Client: A leucine flanked by aspartates stands out in the tail of my target, a bacterial diadenosine hexaphosphate hydrolase.

The target sequence is: MKTSAGILLYRPFEDGDIEVLLVRPSGLHRSGGPKPWSLPKGLPDPGETLEQAARRETWEEAGVKAADLFPLGSIQYTTKSRKIVHAWGGLIPDDADPHCASWEVDRVAFLSVDEAHSVLHRDQRPFVDRLVEYLTEDLDGFRNAEREVG

The starting minibinder is: NPMTIEEQLEDLEERLDRAVEKVRGALAKSEAAGEAFVLSPVNGRGAFRIGSPQSASSAIDILRNRYLIKRKKLRKKLAAQ

Consultant: Every structure and outcome here is computed, with nothing measured at the bench. Substitutions are in the binder, and the partners they touch are the target's.

Client: Lys70 hydrogen-bonds to the backbone of Thr136 and Glu137 and lies against Asp138 and Leu139. Would Lys70 to Asp be a predicted gain or loss for binding?

Consultant: A large loss, with no reliable pose predicted. A short, negative side chain probably suits neither the backbone carbonyls nor their acidic surroundings.

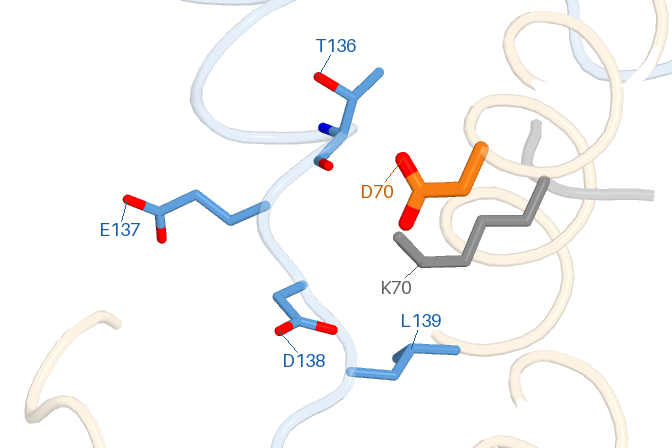
Lys70 to Asp near Thr136 through Leu139, with the old side chain gray, the new one orange and target residues blue. These views use one predicted model apiece and draw its polar contacts as dashes; the description keeps to bonds found in a majority of the models.

Client: Ala33 grazes Arg147, Ser40 pairs backbones with Arg143, Pro41 touches Phe142, and Ser55 has no steady partner. Do Ala33 to Ser, Ser40 to Arg, Pro41 to Gln and Ser55 to Met together weaken binding?

Consultant: No, predicted binding is stronger, and this becomes the running best. Gln41 keeps Phe142 and adds hydrogen bonds to the backbone of Asp138 and Asp140. That may help, though no substitution is isolated.

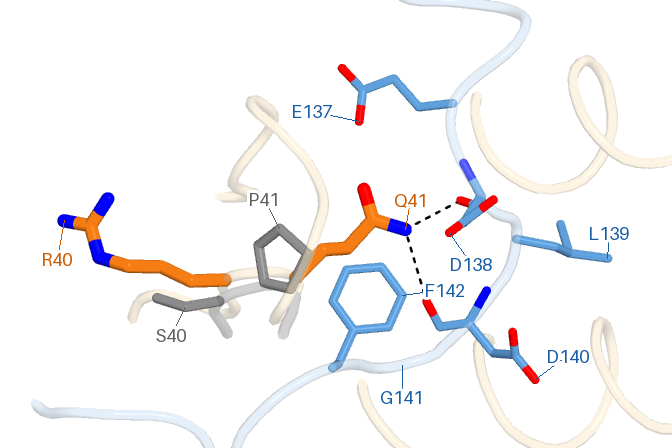
Pro41 to Gln and Ser40 to Arg, with target Glu137 through Phe142.

Client: Ala47 brushes Tyr134, Met55 brushes Asp68, Leu63 meets Phe142, and Tyr67 meets Leu139. Explain briefly how Ala47 to Leu, Met55 to Ile, Leu63 to Tyr and Tyr67 to Val change binding.

Consultant: They sharply erode predicted binding. Tyr63 bonds to the backbone of Leu139 and Gly141, but Val67 hardly reaches Leu139, and binder Arg18 loses its salt bridge to Asp140. Disturbed packing around the tail may outweigh the new bonds.

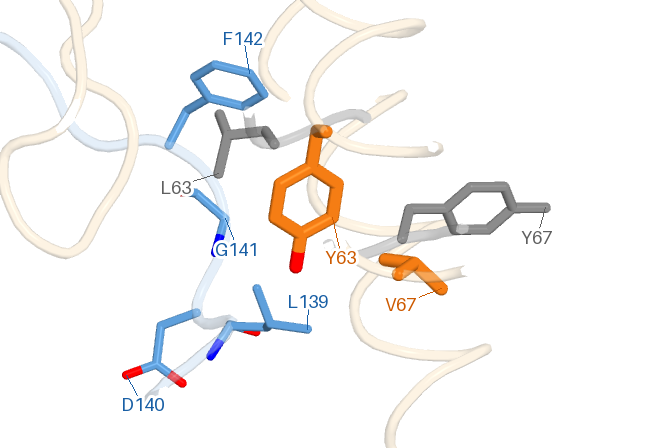
Leu63 to Tyr and Tyr67 to Val, with target Leu139 through Phe142.

Client: Leu16 grazes Leu139, Gln41 bonds to the tail's backbone, Met55 grazes Asp68, and Asn65 bonds to Tyr10. What affinity change is expected from Leu16 to Ile, Gln41 to Ile, Met55 to Ile and Asn65 to Glu?

Consultant: A large decrease, without a dependable pose. Ile41 cannot make side-chain hydrogen bonds and Glu65 adds negative charge near an acidic surface, but the blame cannot be apportioned.

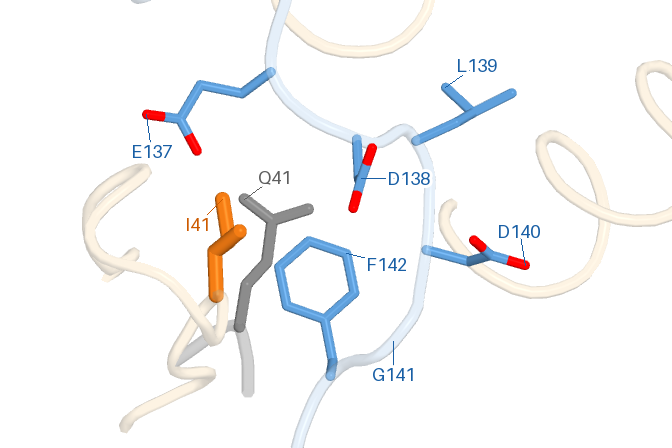
Gln41 to Ile, laid onto the earlier design's pose, with target Glu137 through Phe142.

Client: Lys70 still holds the backbone of Thr136 and Glu137. How does Lys70 to Arg compare with the running best?

Consultant: It falls short in predicted affinity. Arg70 keeps those bonds and forms a salt bridge with Asp138, while binder Asn65 loses its bond to Tyr10. The bulkier tip may shift the helix.

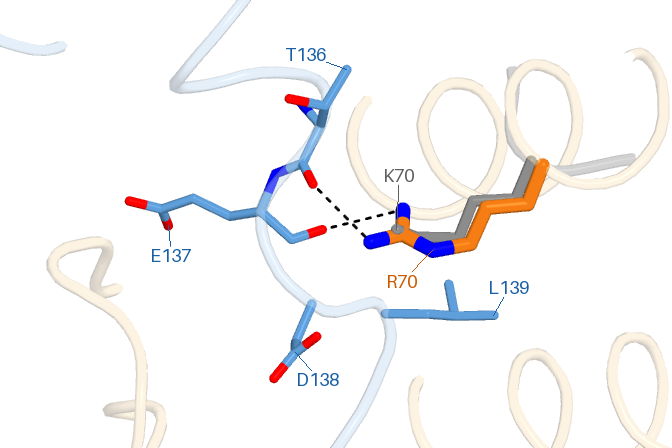
Lys70 to Arg, with target Thr136 through Leu139.

Client: Ala36, in a loop, touches Glu148 and pairs with its backbone. Would Ala36 to Pro be a gain or a loss?

Consultant: A predicted gain, and it carries forward. The backbone bond survives, and proline may stiffen the approach to the binder's first strand, readying it to pair with the tail.

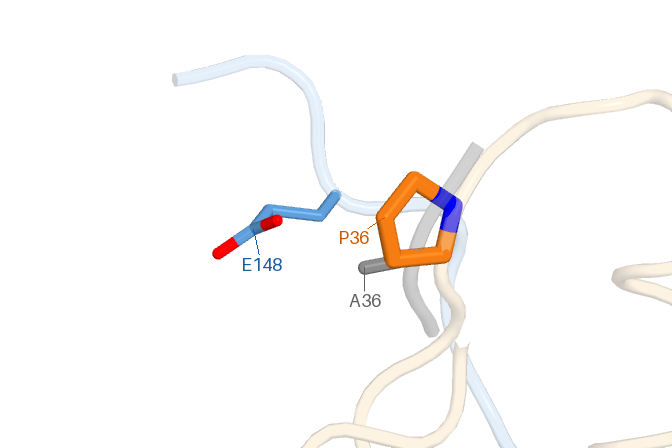
Ala36 to Pro, with target Glu148.

Client: Ile69, on the second helix, rests against Leu135. Does Ile69 to Leu make a weaker binder?

Consultant: Yes, much weaker in the prediction. Leu69 meets Gly16 instead, suggesting that isoleucine's branching is what fits against Leu135.

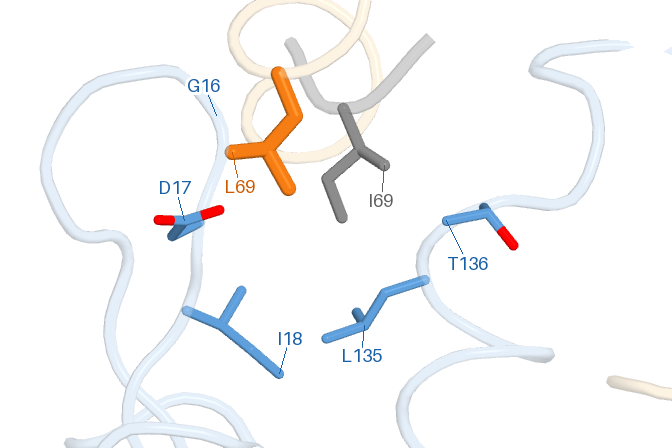
Ile69 to Leu, with target Gly16, Ile18 and Leu135.

Client: Phe37 covers Ala145 through Arg147, Ala47 grazes Tyr134, and Phe48 meets Phe142. Arg66 bonds to Tyr134's backbone, touches Leu135 and pairs with Glu137. How do Phe37 to Ser, Ala47 to Ile, Phe48 to Leu and Arg66 to Ile change binding?

Consultant: They severely erode modelled binding. Ser37 has no steady partner, Ile66 makes only packing contacts, and binder Val38 swaps its backbone partner from Glu146 to Ala145. The strand pairing seems to slip, though no single cause is separable.

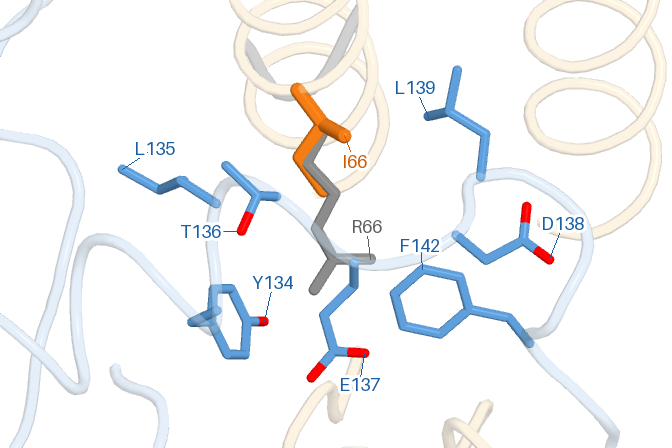
Arg66 to Ile, with target Tyr134 through Leu139 and Phe142.

Client: Leu16, on the first helix, sits against Leu139. What is the expected affinity change for Leu16 to Phe?

Consultant: A large decrease. Phe16 only skims Leu139, so the ring probably fits poorly in that hydrophobic cluster.

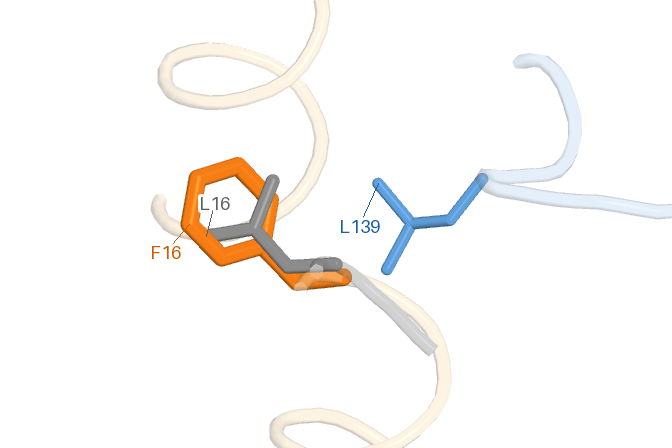
Leu16 to Phe, with target Leu139.

Client: Arg15 touches Leu139 and forms salt bridges with Asp138 and Asp140. I would like to know how Arg15 to Val compares with the running best.

Consultant: It is predicted to fall far short. Val15 touches Leu139 and Asp140, but the bridges vanish, as does binder Arg18's to Asp140. Charge pairing appears to matter here.

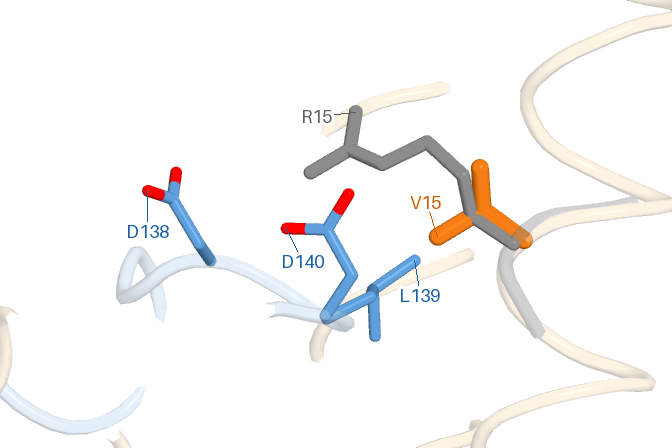
Arg15 to Val, with target Asp138, Leu139 and Asp140.

Client: Val42 pairs backbones with Gly141 and touches Phe142 and Arg143, while Asn65 bonds to Tyr10 and touches Pro12. Would Val42 to Lys with Asn65 to Thr be a gain or a loss?

Consultant: A computed gain, and both join the running best. Lys42 keeps the backbone bond, Thr65 trades its hydrogen bond for contact with Leu135, and binder Arg64 gains a salt bridge to Glu14. Closer packing or added positive charge could be responsible.

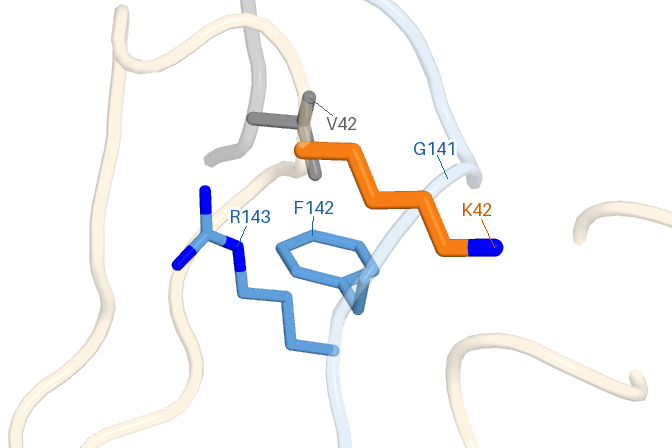
Val42 to Lys, with target Gly141, Phe142 and Arg143.

Client: Phe37 lies along Ala145, Glu146 and Arg147. Does Phe37 to Trp weaken binding?

Consultant: No, predicted binding is about the same, so Phe37 stays. The larger ring touches the same residues and apparently adds nothing.

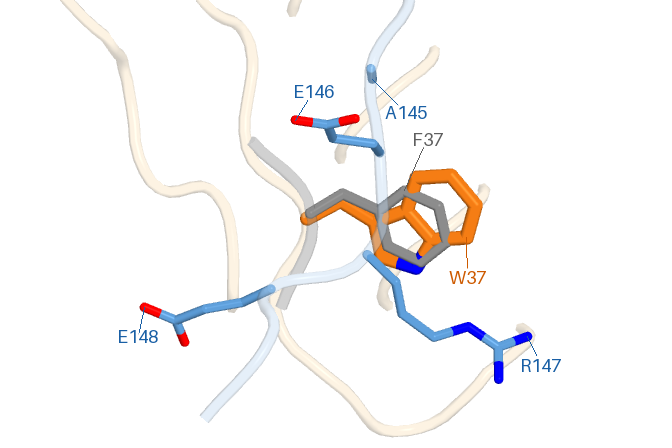
Phe37 to Trp, with target Ala145 through Glu148.

Client: Ser58, early in the second helix, hydrogen-bonds to Asp68. How does Ser58 to Lys change binding?

Consultant: It erodes predicted binding. Lys58 touches Asp68 with neither a hydrogen bond nor a salt bridge. A short hydroxyl probably suits the spacing better.

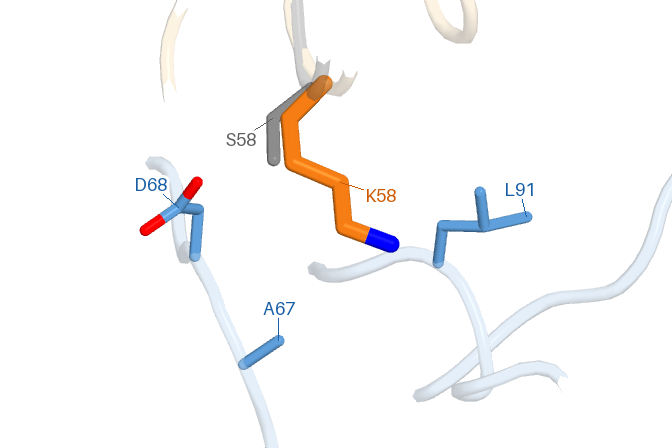
Ser58 to Lys, with target Ala67, Asp68 and Leu91.

Client: Lys42 pairs with Gly141's backbone and leans on Phe142. What affinity change is expected for Lys42 to Arg?

Consultant: A decrease. Arg42 adds a backbone hydrogen bond to Arg143 but leaves Phe142, and binder Arg64 loses its bridge to Glu14. Other bridges form with target Asp15, so the contacts offer no clear explanation.

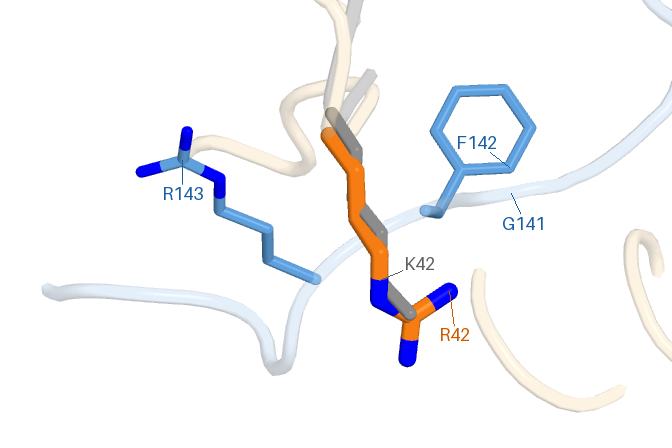
Lys42 to Arg, with target Gly141, Phe142 and Arg143.

Client: Phe37 spans Ala145 through Arg147, and Phe48, on the second strand, meets Phe142. How does Phe37 to Gln with Phe48 to Tyr compare with the running best?

Consultant: The variant falls short in modelled affinity. Tyr48 retains Phe142, but Gln37 only brushes its partners, and binder Glu35 loses its bridge to Arg147. Losing the ring at 37 is a plausible cause, though Tyr48 may contribute.

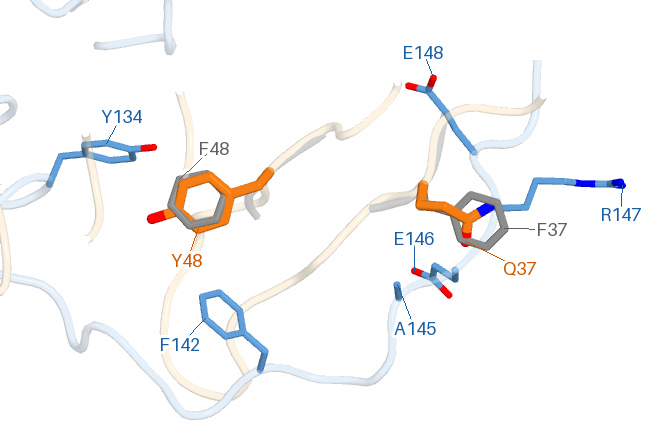
Phe37 to Gln and Phe48 to Tyr, with target Tyr134, Phe142 and Ala145 through Glu148.

Client: Lys70 reaches the backbone of Thr136 and Glu137. Would Lys70 to Asn be a gain or a loss?

Consultant: A predicted loss. Asn70 makes no lasting contact. Taken with aspartate and arginine, this suggests that the position needs lysine's combination of reach, charge and slimness.

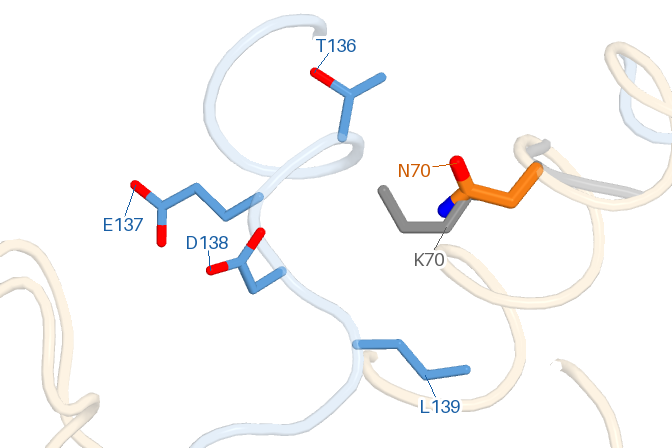
Lys70 to Asn, with target Thr136 through Leu139.

Client: Which design is best overall?

Consultant: The one carrying Ala33 to Ser, Ala36 to Pro, Ser40 to Arg, Pro41 to Gln, Val42 to Lys, Ser55 to Met and Asn65 to Thr. It is predicted to bind far better than the start, with a confidently modelled interface.

Its sequence is: NPMTIEEQLEDLEERLDRAVEKVRGALAKSEASGEPFVLRQKNGRGAFRIGSPQMASSAIDILRTRYLIKRKKLRKKLAAQ

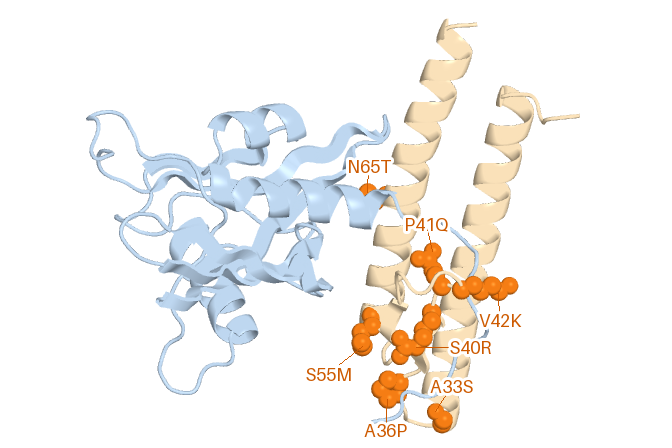
The final complex, with the target pale blue, the binder pale orange and side chains that differ from the start as orange spheres.

Client: What does this target want from a binder?

Consultant: The predictions favor hydrophobic packing around the target's Leu139 and Phe142, supplied by binder Leu12, Leu16, Leu39, Phe48, Leu63 and Tyr67. Beside that cluster, they favor binder Arg15 against target Asp140, and hydrogen-bond donors reaching the tail's backbone from binder Lys70 and, less certainly, Gln41 and Arg66.

They also favor backbone pairing along binder positions 36 to 42, with proline at 36, an aromatic ring at 37 and lysine over arginine at 42. On the second helix, they prefer a small hydroxyl at 58 and isoleucine at 69, with Thr65 supported only alongside Lys42.

They argue against removing the charge at binder position 15, placing a ring at 16, or assuming that similar side chains are interchangeable: even leucine at 69 and arginine at 70 cost predicted binding.